Side-chain replacements in a minibinder directed at a Bacillota recombinase

The target was a recombinase family protein from Bacillota, possibly represented here by a single domain.

Target sequence: MKLYAYVRVSTRQQSLKRQIENIMSADGGAYAGATFFSDRFTGSTLDRPEWNRLYKRLQPGDTVVFDSVSRLSRDAEDGAALYEELYQRGIDLVFLNEPHCNTECYRQAAAASIPATGNEIADIYIEATNRVLMLLARRQIAIAFEQAEKERHDIQTRVRDGMRAAKLEAAQHGIEKTYGLAPGTKLTTRKSVAAKAVIVKHSKDFNGTLDDPEVIKLCGISRNTYYRYKRQLKAGQ

The starting design was an 82-residue minibinder: DDDEFFKILVEVVIKKFKKQKKLKKQKFQITSSSRRYTITLVRGNGGKLKAKFKKKDDDSDDSEEFEFELDEDDEDFKFKLN

The predicted pose of the binder on its target:
């Protein structure tokens, strides 16, 4: 019923860009409406908080899209175990680079193997067939992880010089945080308007008598947000 | 870091939306590092794109919301955060 996407990167923002682009474009844009969850591993291979949040909300009938099987887990053994668990729970997995590993492939194969007998007997055959299919899926997952590791090694050798160029291109694409608004751009924050009115009315630095901590409490905003707004007001913005 | 992450999200979503000229609206959501980012793009009159960005931290009730317009033909678009 719900559609999710999971992306996982070590530290390279170009890998993030590529994974998002692949998922948003795949199958004629079928996954563009997915809710994305993203993790970075910055020194601990055990810490996947966004995956844990997604995992807790998954329910039967939900779908999760990945760029590759290698994003599912840190290694093939854990990946295969997780794959089988989610498959048995009725959750669908889509792997853009390894579509033969998609859970739907195995569900279709299990359904096609049902003998012409009663419903209880069909359930037993489906369960046994699913178990056999999961053993085959474990093998395919292991192959996919091995291929991803080999590709990562080859890419690391060739990509070290290219990362600087891609980072410069992304910065030149017209997105800069520290400069003023581009022509034709209107910037509006709902919370900014309300908070700035309170600051002007009550702050001792403007028309009021309250010091900074008192105004922050009155506004209900973070300390960092308050000082940013205060600087903007002093600049006559 | 967060600034570079946000710039990549904006770049990807706007670029895809510009290529899909028949699409009137697109909403993109991603969660990273306990922060929820929402980008909503709407195609307006006269070749204008309206963009709304929302950033919410899970560990606070603070949220930041930005809204801007740009020309669909603007290849040199620059985006700045307060």
């Amino acid at each position: 019923m719900k559609l999710y996407a999971y992306v996982r990167v070590s530290t390279r923002q170009q890998s993030l860009k590529r994974q998002i682009e692949n998922i948003m474009s795949a199958d004629g844009g079928a996954y563009a409406g997915a809710t994305f969850f993203s993790d970075r591993f910055t020194g601990s291979t055990l810490d996947r908080p966004e995956w844990n949040r997604l995992y807790k909300r998954l329910q039967p009938g939900d779908t999760v899209v990945f760029d590759s099987v290698s994003r599912l887990s840190r290694d093939a053994e854990d990946g295969a175990a997780l794959y089988e668990e989610l498959y048995q729970r009725g959750i669908d997995l889509v792997f853009l680079n390894e579509p033969h590993c998609n859970t739907e492939c195995y569900r279709q194969a299990a359904a096609a193997s049902i003998p012409a007998t009663g419903n209880e007997i069909a359930d037993i055959y489906i369960e046994a067939t699913n178990r056999v299919l999961m053993l085959l899926a474990r093998r395919q997952i292991a192959i996919a992880f091995e291929q991803a590791e080999k590709e990562r090694h080859d890419i690391q050798t060739r990509v070290r010089d290219g990362m600087r160029a891609a980072k410069l291109e992304a910065a030149q694409h017209g997105i800069e945080k520290t400069y003023g608004l581009a022509p034709g751009t209107k910037l509006t924050t709902r919370k900014s308007v309300a908070a700035k009115a309170v600051i002007v009315k009550h702050s001792k630095d403007f028309n009021g008598t309250l010091d900074d901590p008192e105004v922050i409490k009155l506004c209900g905003i973070s300390r960092n947000t308050y000082y940013r707004y205060k600087r903007q007001l002093k600049a006559g913005q | 870091d967060d600034d570079e992450f946000f710039k990549i999200l904006v770049e990807v979503v706007i670029k895809k939306f510009k290529k899909q000229k028949k699409l009137k609206k697109q909403k993109f959501q991603i969660t990273s590092s306990s922060r929820r980012y929402t980008i909503t793009l709407v195609r307006g009159n006269g070749g204008k794109l309206k963009a709304k960005f929302k950033k919410k931290d899970d560990d606070s009730d603070d949220s930041e919301e930005f809204e801007f317009e740009l020309d669909e033909d603007d290849e040199d678009f620059k985006f700045k955060l307060n």

The site on the target comprised a helical surface running from Leu16 to Ser25, a neighbouring strand from Thr35 to Arg40, and a further helix bearing Glu50, Arg53 and Arg57. The binder's first helix lay against the helical surface, while its first strand paired with the target's strand through backbone hydrogen bonds. All structures and binding outcomes were computed, and none was tested by experiment. Each candidate was made from, and compared with, the best design up to that point, termed the reference. Replacements always refer to the binder.

The first candidate, Q26K, was predicted to bind much less tightly than the starting design. Gln26, in the binder's first strand, had only grazed the target's Met24 and Ala32, yet with lysine the complex could not be modelled reliably. A positive charge may have been unwelcome beside these nonpolar residues, although such light contact hardly explained so large a loss.

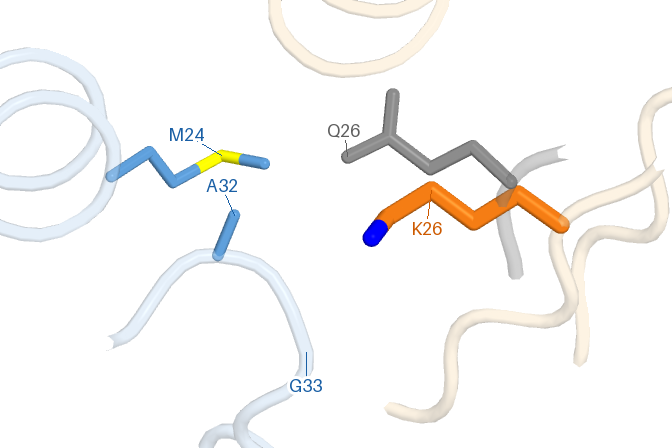
Q26K near the target's Met24, Ala32 and Gly33, with the old side chain in gray, the new in orange and target residues in blue, as in all close-ups. Only one of the repeated predictions is pictured each time, with dashes for its possible hydrogen bonds; the text follows the consensus of the predictions, so the two can differ.

Predicted affinity was reduced after K7P. Neither lysine nor proline at this position in the first helix held a steady contact with the target, but the binder shifted and its Phe28 lost touch with the target's Ile20. Proline lacks the amide hydrogen used in helical hydrogen bonding, so a local distortion may have been responsible.

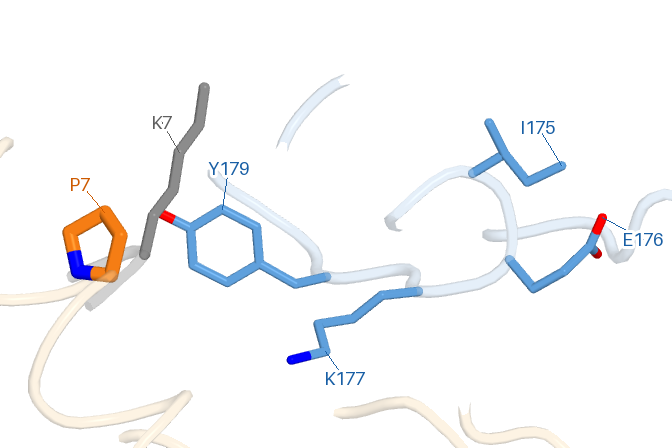
K7P, shown with the target's Ile175, Glu176, Lys177 and Tyr179.

The combination of D76W, K80M and L81F appeared detrimental to modelled binding. These loop positions near the binder's C-terminus had made no lasting contact with the target, and the more hydrophobic candidate yielded no dependable binding arrangement. The contacts offered no explanation, and no single replacement could be blamed.

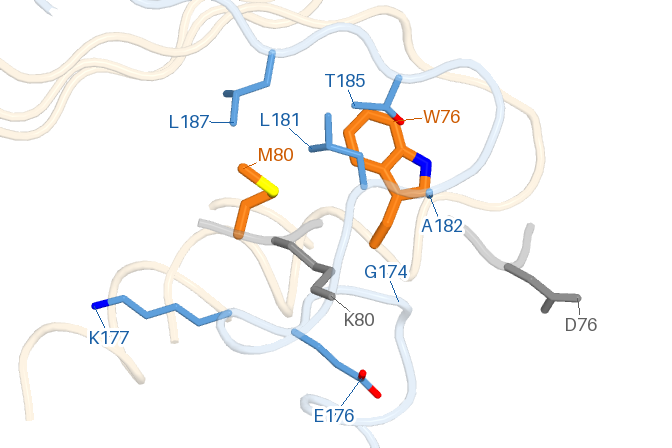
K80M and D76W, with the candidate laid onto the reference pose near the target's Glu176, Lys177, Leu181 and Leu187.

With F5Y, E11M and T31A together, predicted binding suffered greatly. In the binder's helix, Phe5 had rested on the target's Leu16 and Glu11 had been free, while in the strand Thr31 had lain against the target's Phe37 and formed backbone hydrogen bonds with Phe36 and Ser38. The candidate could not be placed with confidence. A hydroxyl near Leu16 or alanine's weaker preference for strands could have contributed, but the effects were inseparable.

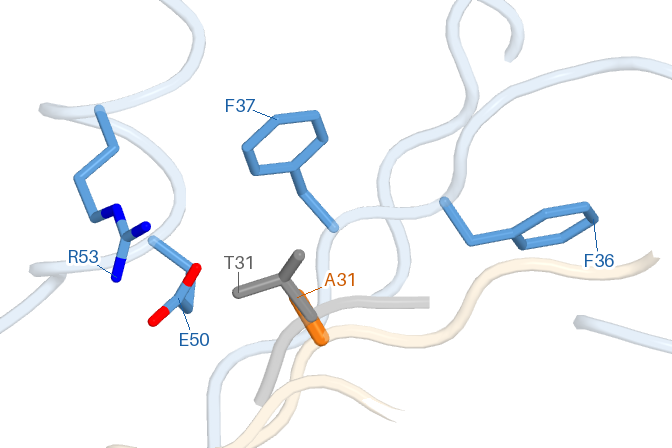
T31A, with the candidate laid onto the reference pose beside the target's Phe36, Phe37, Glu50 and Arg53.

Between E11I and the reference, the computed advantage lay with the reference. Neither side chain engaged the target steadily. The binder moved, and its Gln26 gained a hydrogen bond to the backbone of the target's Ala32, so the contacts did not account for the decline. The starting design remained the reference.

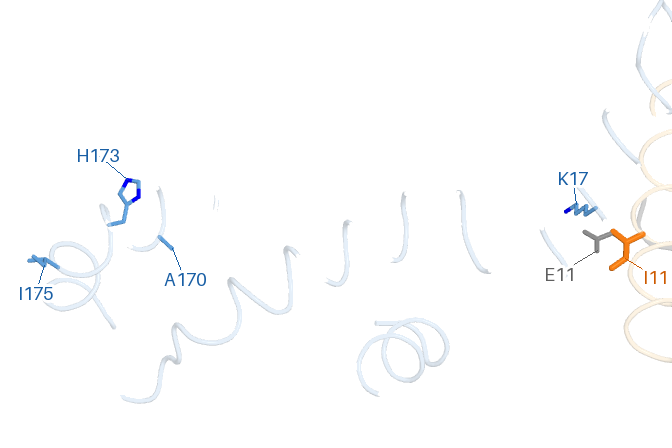
E11I, shown with the target's Lys17, Ala170, His173 and Ile175.

Put simply, K16F was predicted to make the binder hold the target far more tightly. Lys16, in the first helix, had touched and hydrogen-bonded to the target's Ser25. Phenylalanine instead settled against Met24 and Ala32, and in the shifted pose the binder's Gln26 bonded to the Ala32 backbone. That bond had also appeared with E11I, so the likelier source of the gain was the aromatic ring covering a nonpolar patch. This candidate became the reference.

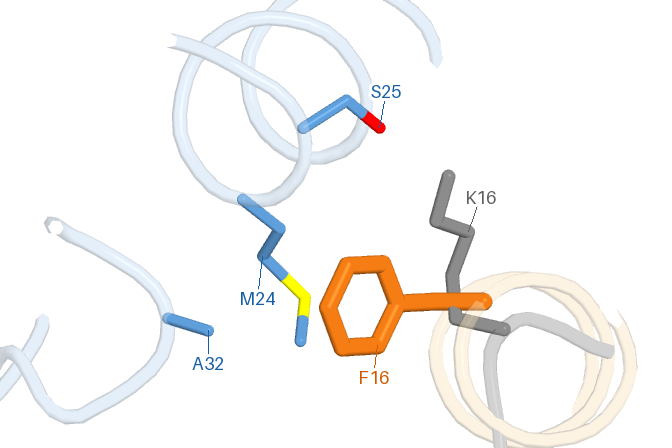
K16F beside the target's Met24, Ser25 and Ala32.

Computed affinity improved after T31Y. Tyrosine preserved the strand's backbone hydrogen bonds to the target's Phe36 and Ser38, and extended the side-chain contact from Phe37 alone to Thr35 and Arg53 as well. As the pose adjusted, the binder's Ser34 lost a hydrogen bond to the target's Arg53, but the binder's Arg36 also moved clear of the like-charged Arg57 on the target. Broader coverage and relief of that repulsion may both have helped. T31Y was carried forward.

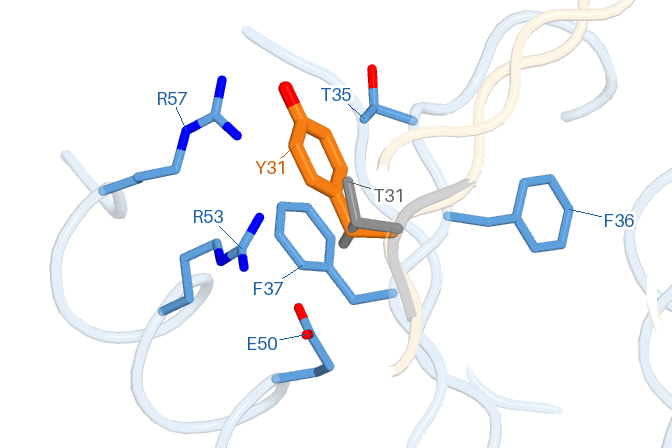
T31Y among the target's Thr35, Phe36, Phe37, Glu50, Arg53 and Arg57.

I8Q appeared inconsequential for predicted binding. Ile8, in the first helix, had touched the target's Gln13 and Lys17, whereas glutamine reached only Lys17. The pose shifted and the binder's Glu11 formed a salt bridge with Lys17, perhaps offsetting the loss. The reference was retained.

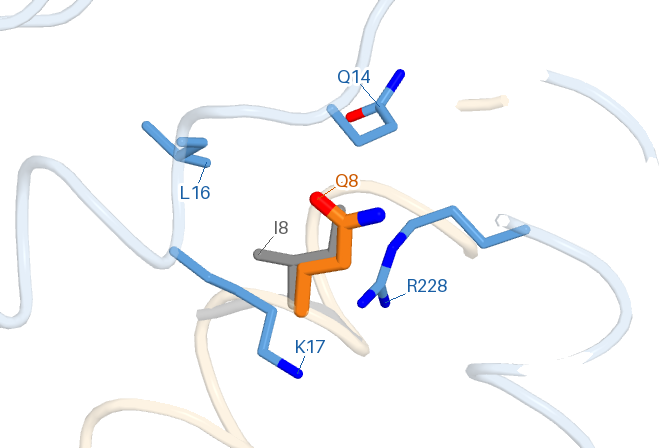
I8Q near the target's Gln14, Leu16, Lys17 and Arg228, with the old binder laid onto the new pose.

As for I8T, modelled binding was again essentially unaffected. Threonine likewise kept the target's Lys17 and gave up Gln13 in a shifted pose, this time without a new salt bridge. This suggested that the contact between position 8 and Gln13 contributed little, and isoleucine stayed.

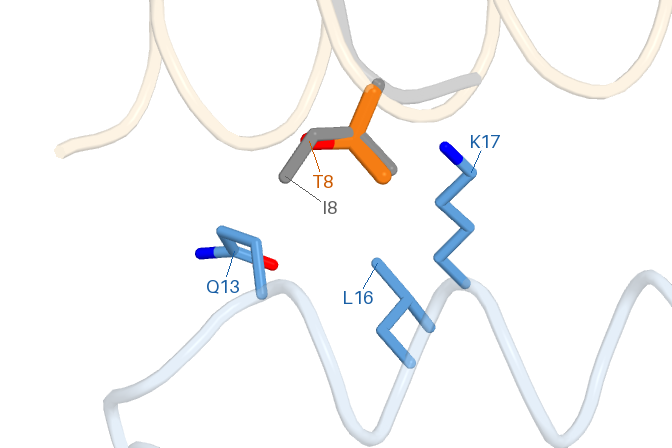
I8T beside the target's Gln13, Leu16 and Lys17.

S34G and the reference were roughly tied in the prediction. This loop residue bonded to the target's Glu50 through its backbone, which glycine could do equally well. The binder's Tyr31 slipped away from the target's Arg53 at no evident cost, and the reference stood.

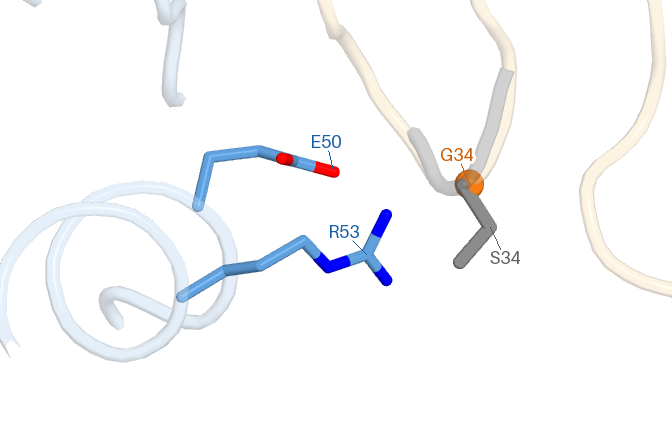
S34G near the target's Glu50 and Arg53.

Together, F5M, I8M and S32E were expected to leave the binder holding about as tightly as before. Met5 took over the phenylalanine's contact with the target's Leu16, and Met8 exchanged Gln13 for Leu16 while keeping Lys17. In the strand, Glu32 leaned on the target's Ser38, which serine had scarcely reached. However, the shifted binder lost the contact between its Val12 and the target's Ile20, and the salt bridge between its Lys15 and the target's Glu21. Gains and losses may have cancelled, and the set was not kept.

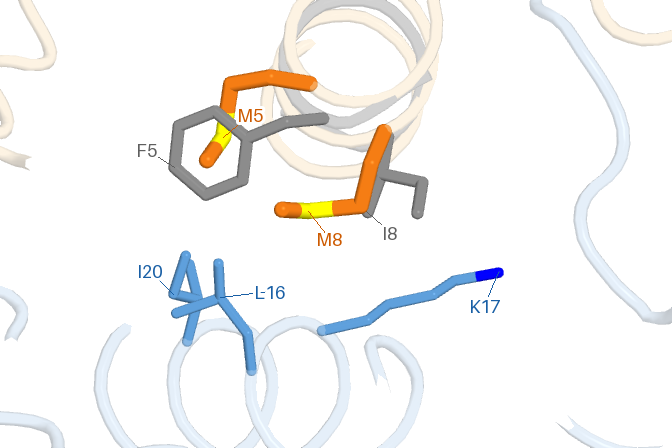
I8M and F5M near the target's Leu16, Lys17 and Ile20, with the old binder laid onto the new pose.

Predicted affinity rose after V12P, S32Q and S33D were introduced together. In the helix, Pro12 retained valine's contacts with the target's Lys17, Ile20 and Glu21. Where Ser32 had only brushed the target's Ser38 and Glu50, the longer Gln32 hydrogen-bonded to Gln13 and Ser38 and lay against Arg40. In the loop, Asp33 exchanged serine's backbone bond to the target's Glu50 for a salt bridge with Arg40. The pose also shifted, bringing the binder's Phe5 to the target's Gln13, Phe16 to Ser25, and Glu11 into a salt bridge with Lys17. The new polar contacts offered a plausible explanation, although no replacement could be credited alone. All three entered the reference.

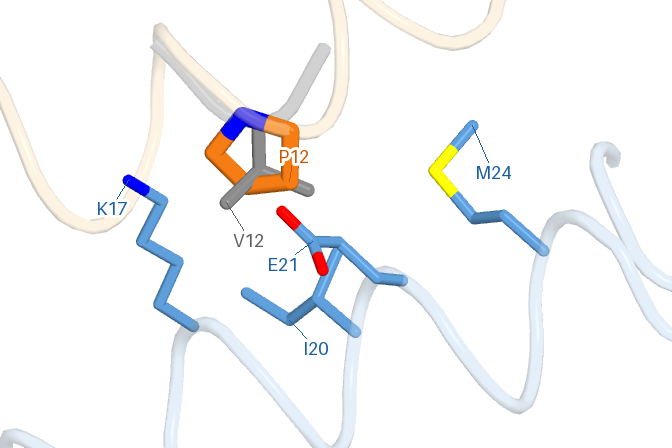
V12P beside the target's Lys17, Ile20, Glu21 and Met24.

Q29E appeared to make little difference to computed binding. Glutamate maintained the backbone pairing between the binder's strand and the target's Phe36 and added a contact with Thr35. The position probably served mainly through its backbone, and glutamine was retained.

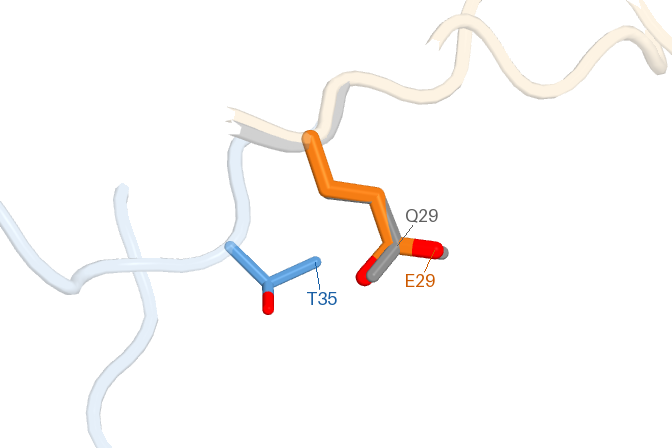
Q29E beside the target's Thr35.

With E4D, I8M and Q29E combined, predicted binding was also largely unaffected. In the helix, the shorter Asp4 lost glutamate's faint contact with the target's Gln14, while Met8 matched isoleucine's contacts with Gln13, Leu16 and Lys17. Glu29 kept its backbone pairing and now both touched and hydrogen-bonded to the target's Thr35, but the binder's Ile30 parted from Leu16. These small exchanges left the reference in place.

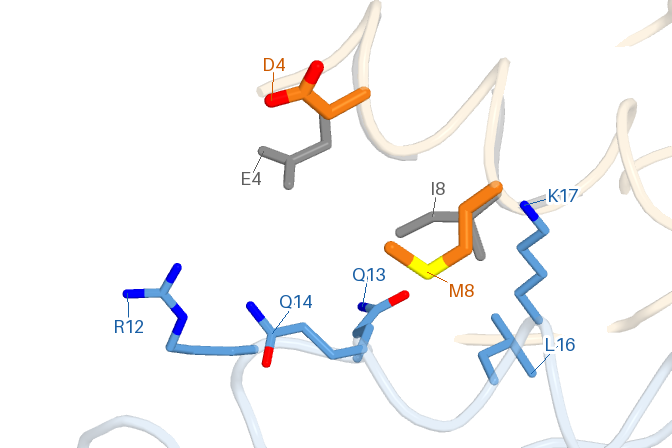
I8M and E4D near the target's Arg12, Gln13, Gln14, Leu16 and Lys17.

Set against the reference, Q29I produced a predicted tie and was not adopted. Isoleucine, like glutamate, touched the target's Thr35 and preserved the backbone bond to Phe36. That neutral polar, acidic and hydrophobic side chains fared alike supported a chiefly backbone role for position 29.

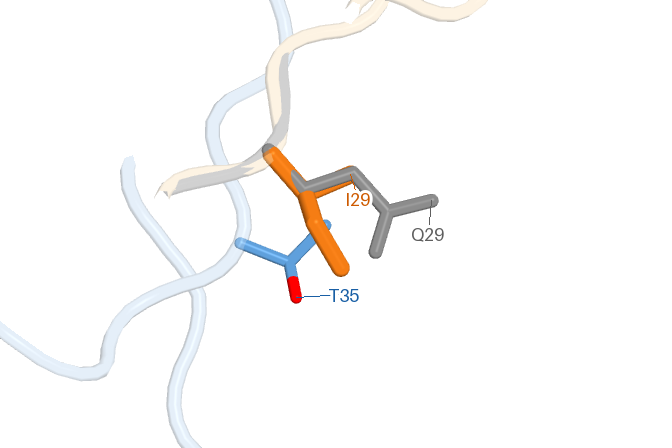
Q29I beside the target's Thr35.

I30L was predicted to leave the binder's grip much as it had been. Both isomers reached from the strand to the target's Leu16, Phe36 and Ser38, suggesting that this largely hydrophobic surface accepted either branching pattern. Isoleucine remained.

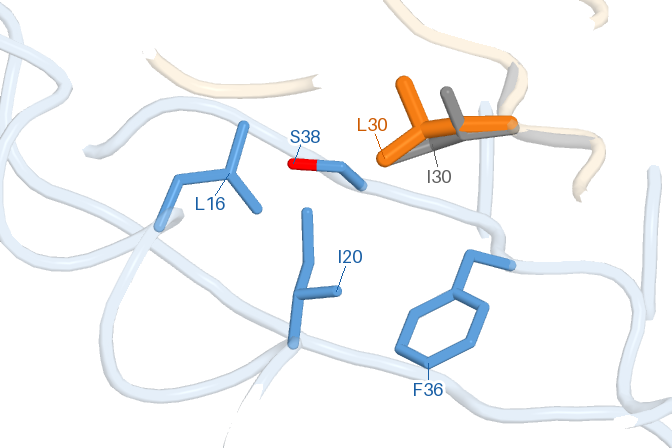
I30L among the target's Leu16, Ile20, Phe36 and Ser38.

Modelled affinity was about the same after E11D. The shorter aspartate still formed the salt bridge from the binder's helix to the target's Lys17, so the exact reach of the acid seemed unimportant. The reference kept glutamate.

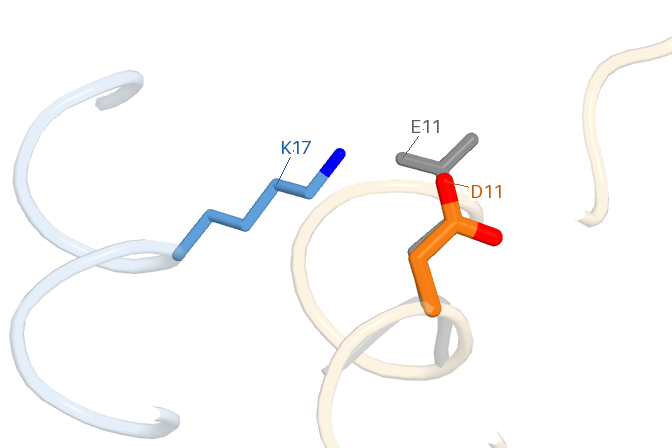
E11D beside the target's Lys17, with the old binder laid onto the new pose.

D33Q appeared severely detrimental to predicted binding. Asp33 had formed a salt bridge with the target's Arg40, and with the neutral, longer glutamine no credible complex emerged. The lost charge pairing was a likely cause. Earlier references had managed with serine here, however, so the extra bulk or the context of Pro12 and Gln32 may also have mattered.

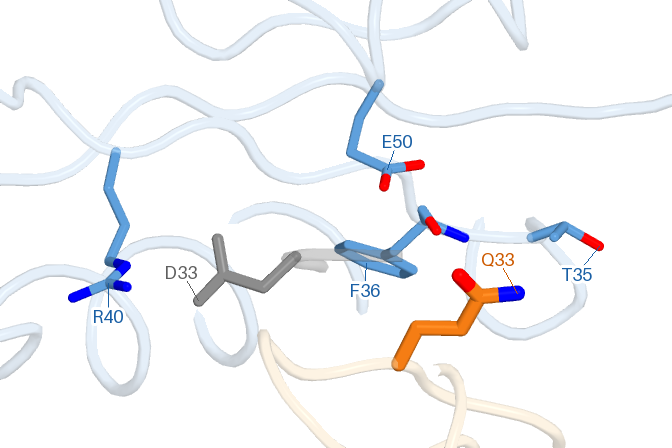
D33Q, with the candidate laid onto the reference pose near the target's Thr35, Phe36, Arg40 and Glu50.

The best design overall therefore carried V12P, K16F, T31Y, S32Q and S33D. Its interface was modelled with confidence, and it was predicted to bind far better than the starting design.

Final sequence: DDDEFFKILVEPVIKFFKKQKKLKKQKFQIYQDSRRYTITLVRGNGGKLKAKFKKKDDDSDDSEEFEFELDEDDEDFKFKLN

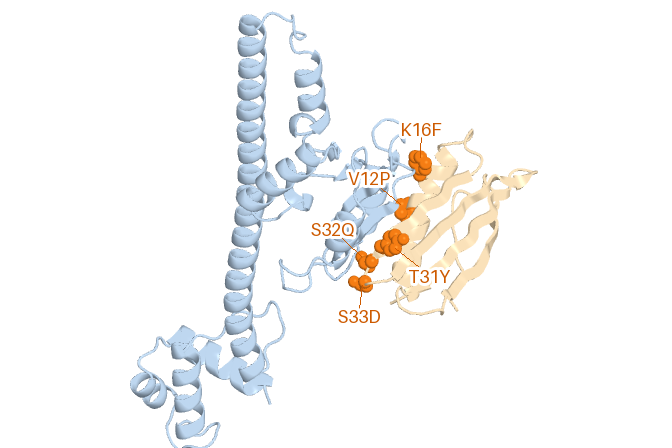
The whole final complex, with the target in pale blue, the binder in pale orange and the side chains that differ from the start as orange spheres.

Taken together, the predictions favored a binder that covered the target's nonpolar surface while pairing with its strand. An aromatic ring at binder position 16, over the target's Met24 and Ala32, gave the clearest gain, and was accompanied by nonpolar binder residues at 5, 12, 28 and 30 around the target's Leu16, Ile20 and Phe36. Binder positions 29 and 31 supplied the backbone pairing, with tyrosine preferred at 31, where it finally spanned the target's Thr35, Phe37, Arg53 and Arg57. Beside the target's Ser38 and Arg40, the favored arrangement was a hydrogen-bonding glutamine at 32 and an aspartate at 33, while either acid at 11 served opposite the target's Lys17.

Binder positions 8 and 29 tolerated varied side chains, and 34 accepted glycine. The predictions argued against lysine at 26, isoleucine at 11, glutamine at 33 and the hydrophobic set tried near the C-terminus. They also disfavored proline at 7, even though the same helix accommodated one at 12.